The target is dUTP diphosphatase.

Target sequence: MPRFATPGSMCFDIYADEPEPVTIYAGRAYTFSTGIKLQIPHGYGLEVYSRSGHGFKHGIRLGNCIGIIDHDYRDELKIRLHNDSSEPYTVQVGERIAQARLVELVRTRIVSGIVEETGRGGFGSTGKL

Starting binder: GDELEEREEIMYMKLRLSKRGRKYMERYIEQIARTLKASPSLIEVVSIEETKDYVIVVFRITRYRLVRR

Computed backbone of the complex, before any changes:
């Protein structure tokens, strides 16, 4: 049955873009090409996560836990997968190897000072324009 | 302001696909367009530019925010 992702999905899938299947042996890692570059809107970032099926069933995870991609990163997105299991795992051509979502970033200004009690003081509460 | 007012914010995102990755273009478009960001939102493809080496898809992201008047 053909179907689209359900409305309300938090993430979109990222596909492996390797010419051949890649086997990750137990305790090893591999950095996959994805064949995509993104220009992300200013004020946003991309968060990249492991797929649950990879983690639960195969012990396959992102090497960096969660990928944080800033809006000015324009190179090909790379996905490094580690195999924490005792079994080899073969990533097939075009397999979904991660998932990602666009996240709005709250800009903050870091200031020195004592936090005032109730009644709000100092400069504007957000410190933004 | 004693009422909330809906405000429209428009942004653009580009996706560049390699020649080999072009075969996943529709999957990326469908999934990205359905992803909720700053809901409610609308994500539309506004252009697809194909060259011999790559494809660029441009998405327009429209967000609606409630703000005090």

All structures and binding effects described here are computed, not measured.

Candidate 1 makes K14V and L15G in the binder's first strand. K14 forms a backbone hydrogen bond with target Q39, and L15 rests against target I36 and L38. How does its predicted affinity compare with the starting design's?

Result: It falls far short, and no reliable bound arrangement emerges. Glycine probably removes a hydrophobic anchor and loosens the strand, though K14V may contribute.

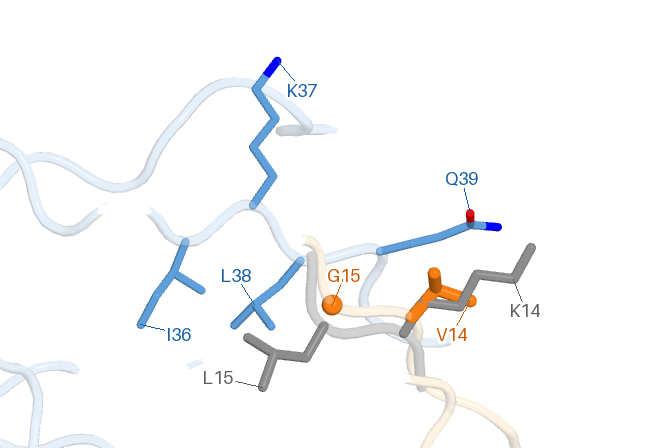
K14V and L15G beside target I36, K37, L38 and Q39, with old side chains gray, new ones orange and target residues blue. These views use one predicted model apiece and draw its polar contacts as dashes; the text follows the consensus of the predictions, so the two can differ.

Candidate 2 changes only the leucine facing target I36 and L38. What is the verdict on L15Q?

Result: Unfavourable, with far weaker predicted binding and no dependable placement on the target. A polar amide apparently cannot replace leucine against these hydrophobic residues.

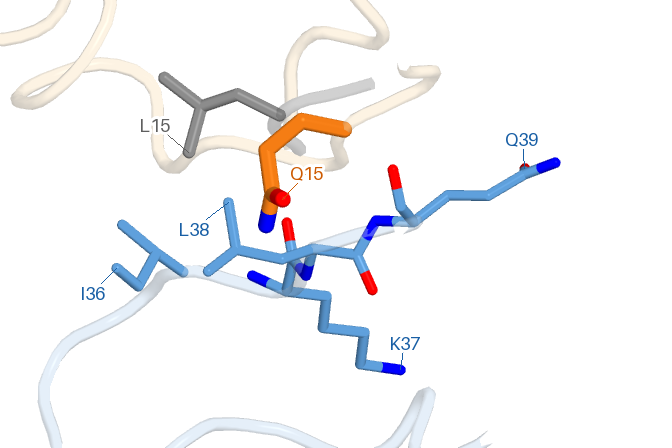
L15Q overlaid on the earlier pose, with target I36, K37, L38 and Q39.

Candidate 3 makes R16Q. Binder R16 pairs backbones with target K37 and lies against it, bringing two positive charges together. Which is predicted to bind more strongly, this candidate or the start?

Result: The candidate appears far stronger and becomes the best design so far. Q16 keeps the hydrogen bond and packing, so relief of charge repulsion is the likely reason. Nearby, binder M13 gains contact with target L38, and binder L17 with target I36.

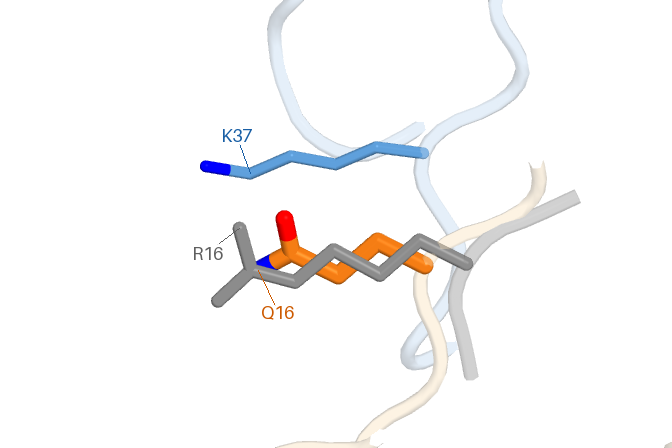
R16Q next to target K37.

Candidate 4 makes Y24G and R27A in the binder's helix. Y24 leans on target Y15, which R27 only grazes. How does it compare with the best design so far?

Result: Its predicted affinity falls short. Neither new residue holds a steady contact, and the binder shifts. Lost packing and glycine's weak helix preference are plausible causes, but the substitutions cannot be separated.

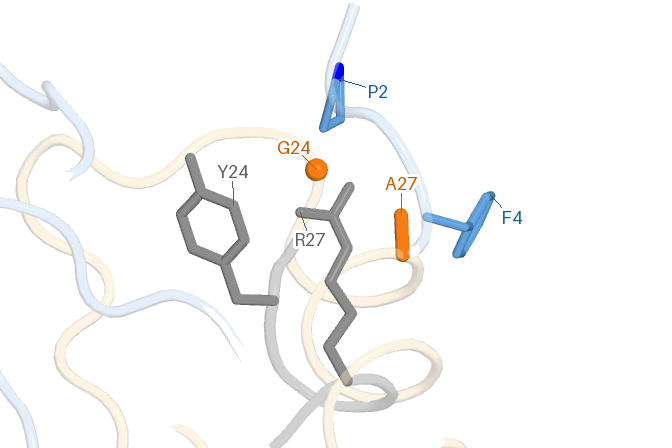
Y24G and R27A, with the old binder overlaid on the new pose and target P2 and F4 drawn.

Candidate 5 makes L15D and Q16Y. Binder L15 covers target I36 and L38, while Q16 pairs with target K37. What is the verdict?

Result: Predicted binding is far weaker, with no trustworthy pose. Burying a charge at position 15 would be costly, consistent with L15Q, although the tyrosine's share is unknown.

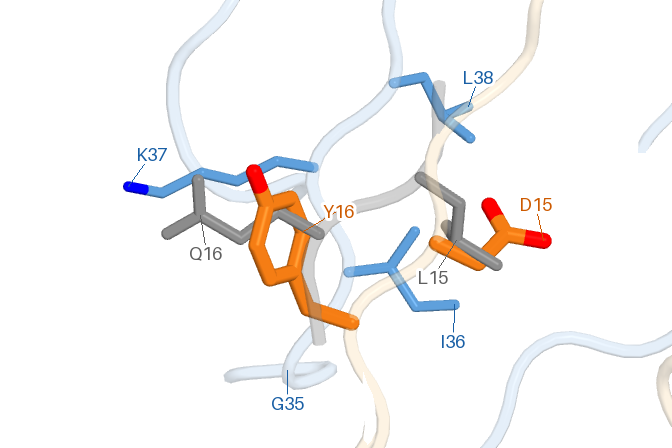
L15D and Q16Y with target G35, I36, K37 and L38.

Candidate 6 makes M13F and K37G. In the binder's strand, M13 contacts target L38, P41 and L102; the binder's own K37, in a loop, has no lasting contact. Does it rank above or below the best design so far?

Result: Above. It is predicted to bind more strongly, and both substitutions are carried forward. F13 meets target I40, P41 and L102, G37 brushes target A5, and binder E9 gains a hydrogen bond to target Y44. The ring may fill this hydrophobic patch better, or glycine may ease the loop.

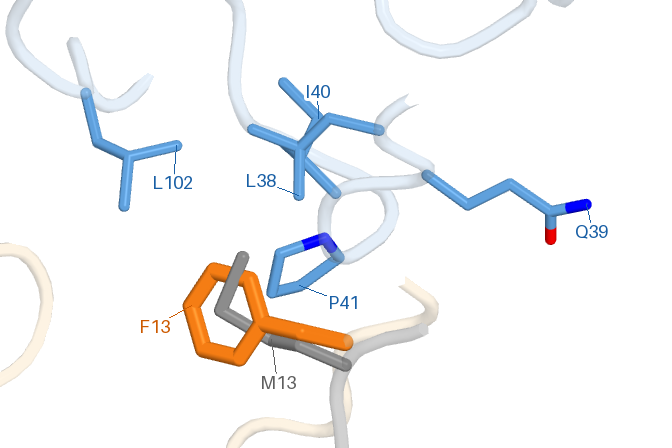
M13F among target L38, Q39, I40, P41 and L102.

Candidate 7 makes F13M and Y28N. Binder F13 touches target I40, P41 and L102. From the helix, Y28 contacts target F12, I14, Y15 and I36 and hydrogen-bonds to the Y15 backbone. How does its affinity compare?

Result: It is predicted to fall far below the best design so far. M13 still reaches target P41 and L102, but N28 makes no steady contact. Losing the tyrosine's broad packing probably adds to any cost of reversing M13F.

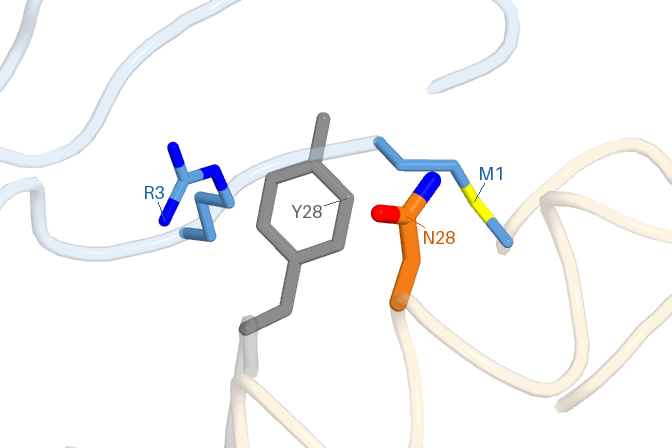
Y28N, with the old binder overlaid on the new pose and target M1 and R3 drawn.

Candidate 8 changes binder M11, a strand residue lying against target P41 and Y44. What is the verdict on M11L?

Result: Neutral. Predicted binding is about the same, and M11 stays. Leucine reaches the same partners, suggesting that either hydrophobic side chain serves.

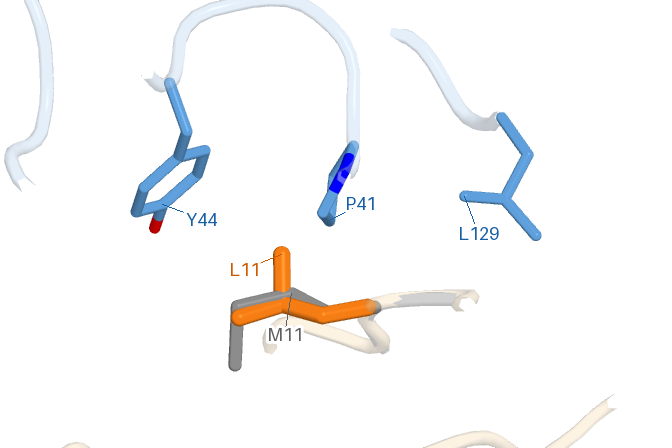
M11L, with the old binder overlaid on the new pose, near target P41, Y44 and L129.

Candidate 9 makes T35Q and G37V. On the binder's helix, T35 sits against target M10, C11 and F12, while loop residue G37 skims target A5. Which binds more strongly in the prediction, this or the best design so far?

Result: The best design so far does. Q35 keeps target F12 but otherwise moves to R101 and L102, hydrogen-bonding to the latter's backbone; V37 grazes that same leucine. The larger side chains may disturb the fit, since binder L17 loses target I36 and binder I32 loses target L38.

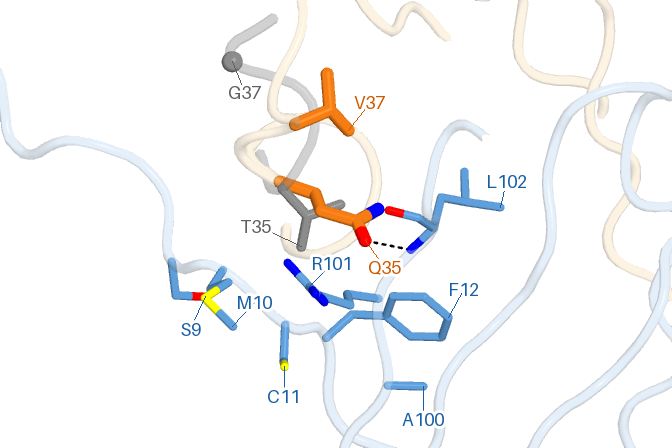
T35Q and G37V with target M10, C11, F12, R101 and L102.

Candidate 10 makes E9R and Y28F. Binder E9 hydrogen-bonds to target Y44; Y28 nestles among target F12, I14, Y15 and I36 and bonds to the Y15 backbone. How does it compare?

Result: Its predicted affinity is far lower. R9 has no stable partner, and F28 retains only target F12 and I36. Both hydrogen bonds disappear, so the tyrosine hydroxyl may matter, but E9R could share the blame.

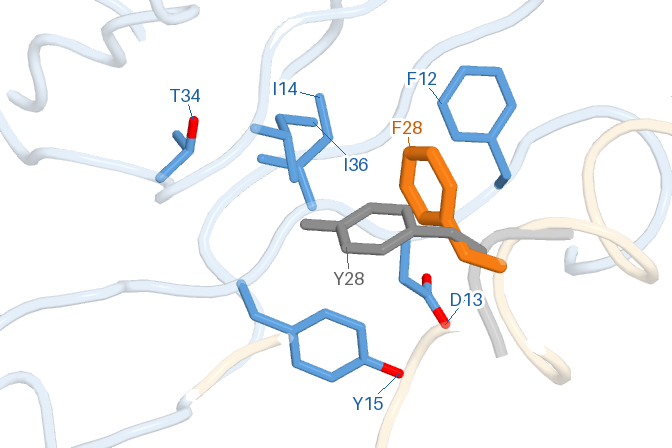
Y28F among target F12, I14, Y15 and I36.

Candidate 11 changes binder Y12, a strand residue only lightly touching target Q39, I40 and P41. What is the verdict on Y12P?

Result: Unfavourable, with weaker predicted binding. P12 still grazes target Q39 and P41, but binder E9 and M11 lose target Y44, and binder E8 approaches the like-charged target E104. Proline probably distorts the strand.

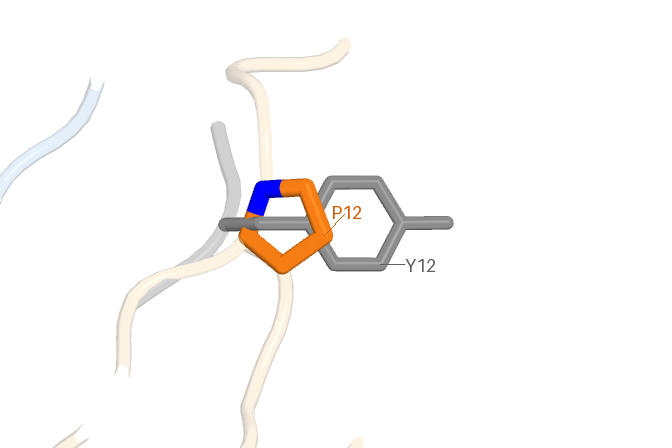
Y12P, with no target residue close enough to draw.

Candidate 12 makes R34N, at a helix position that just reaches target S9. How does it rank against the best design so far?

Result: They look equivalent in predicted binding, so R34 stays. N34 only brushes target A5 and S9, suggesting a peripheral position.

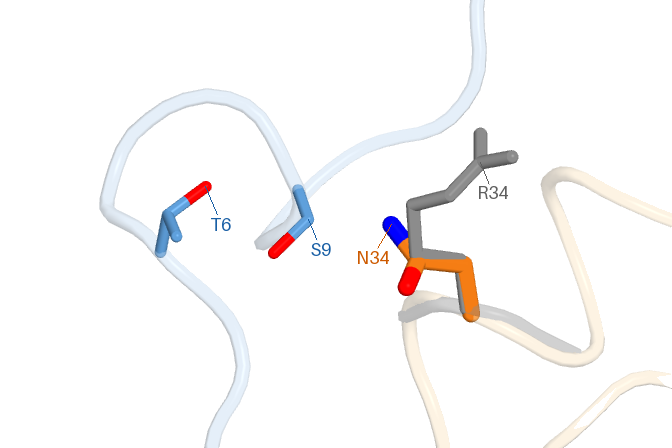
R34N near target T6 and S9.

Candidate 13 makes L15R and L17M. Both strand leucines contact target I36, and L15 also meets target L38. How does its affinity compare?

Result: It is predicted to fall far short, and no credible complex forms. L17M is not tested alone, but arginine likely suits this hydrophobic surface as poorly as the other replacements for L15.

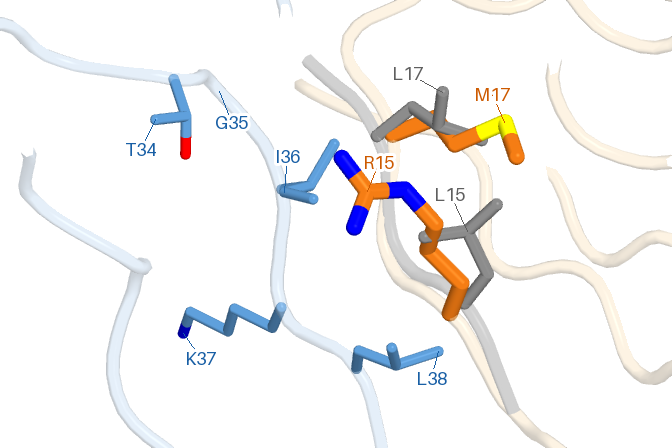
L15R and L17M overlaid on the earlier pose, with target T34 through L38.

Candidate 14 combines M11L with Y24F. Binder M11 rests on target P41 and Y44, and Y24 on target Y15. What is the verdict?

Result: Predicted binding is essentially unchanged, and neither substitution is kept. Those contacts persist, and F24 adds target G94. The hydroxyl at position 24 seems dispensable.

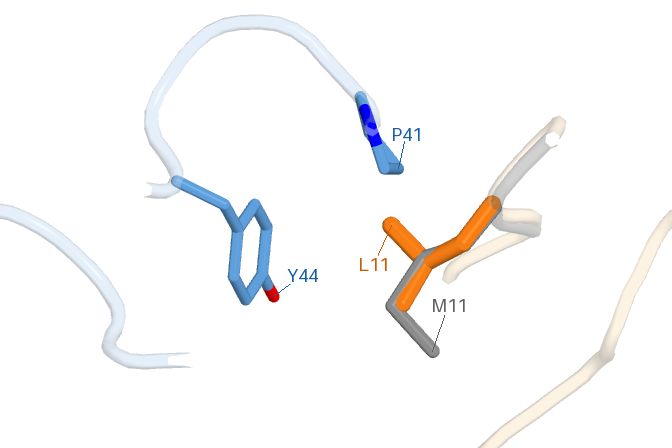
M11L beside target P41 and Y44.

Candidate 15 makes R27K and T35S in the helix. R27 grazes target Y15, while T35 contacts target M10, C11 and F12. Which is predicted to bind more strongly, this or the best design so far?

Result: Neither, so the design stays as it is. K27 still skims target Y15, and S35 keeps only target C11. A small side chain appears sufficient at position 35, despite the reduced packing.

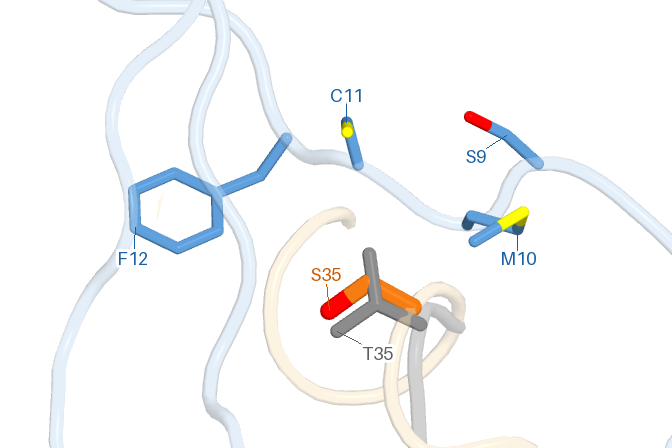
T35S with target S9, M10, C11 and F12.

Candidate 16 makes Y24M, replacing the ring that leans on target Y15. How does it compare with the best design so far?

Result: It matches closely in predicted affinity, and Y24 stays. Methionine preserves the contact, suggesting that nonpolar bulk is enough here.

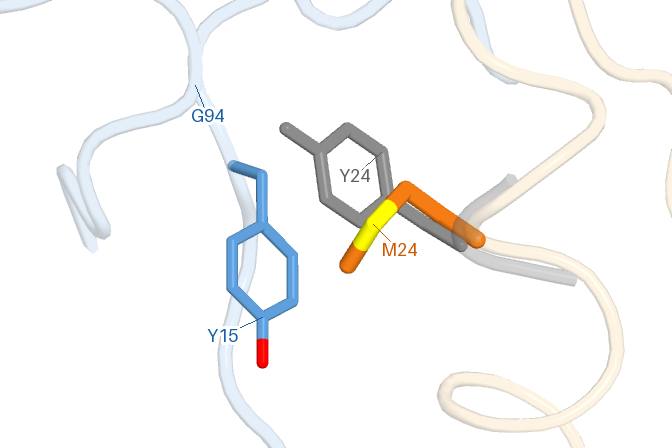
Y24M near target Y15 and G94.

Candidate 17 makes R34T and P40S. Binder R34 has a glancing contact with target S9, and loop residue P40 has no steady partner. What is the verdict?

Result: Neutral for predicted binding, and neither is adopted. T34 still grazes target S9, and S40 remains unengaged. Binder S39 and S41 gain contacts with target P2 and M1, respectively, without evident benefit.

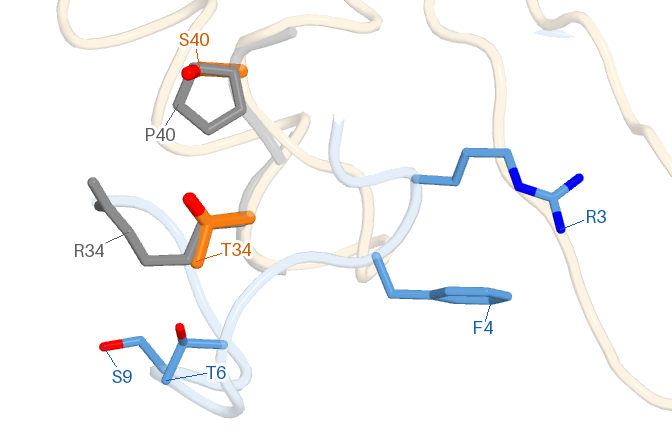
R34T and P40S with target R3, F4, T6 and S9.

Candidate 18 makes Q16I and L17Y in the strand. Q16 pairs with target K37, and L17 lies against target I36. How does it rank?

Result: The best design so far is predicted to bind more strongly. I16 preserves the pairing, but Y17 only brushes target G35 and I36, and binder S18 loses its packing against target G35. Tyrosine may be too bulky here, though Q16I could also contribute.

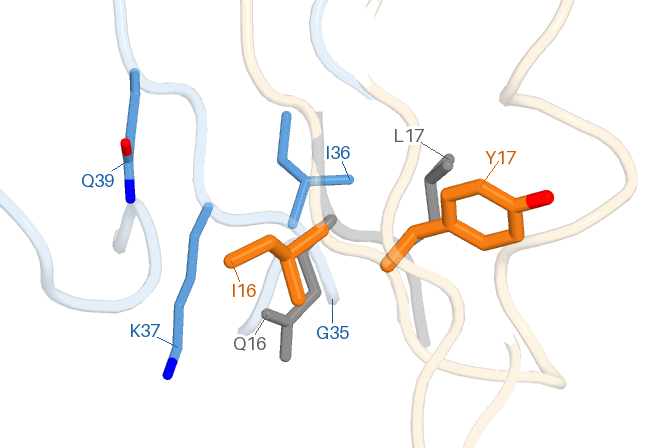
Q16I and L17Y with target G35, I36, K37 and Q39.

The best design overall is candidate 6, which carries M13F, R16Q and K37G and is predicted to bind far better than the start.

Final sequence: GDELEEREEIMYFKLQLSKRGRKYMERYIEQIARTLGASPSLIEVVSIEETKDYVIVVFRITRYRLVRR

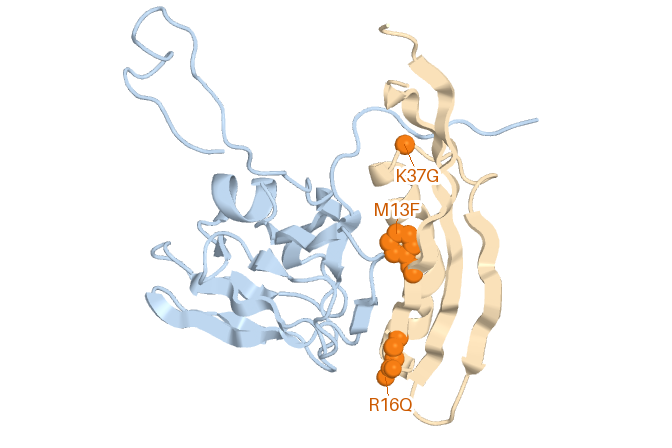
The final complex, with the target pale blue, the binder pale orange and side chains that differ from the start as orange spheres.

The predictions favor a binder strand whose residues 14, 16 and 18 pair with the backbone of target Q39, K37 and G35. Along it, they favor leucine at 15 above all, uncharged glutamine at 16, and hydrophobic side chains nearby: methionine or leucine at 11, probably phenylalanine at 13 and leucine at 17. On the helix, paired substitutions point to tyrosine at 28 and a small residue at 35, while 24 accepts tyrosine, phenylalanine or methionine. The modelled interface also includes a hydrogen bond from binder E9 to target Y44, and untested salt bridges from binder R20 and R65 to target D17 and E104.

The predictions argue against polar or charged residues at binder position 15, positive charge beside target K37, and proline within the strand. Less certainly, they disfavor glycine at the packing positions 15 and 24, and the loss of the ring or hydroxyl of binder Y28.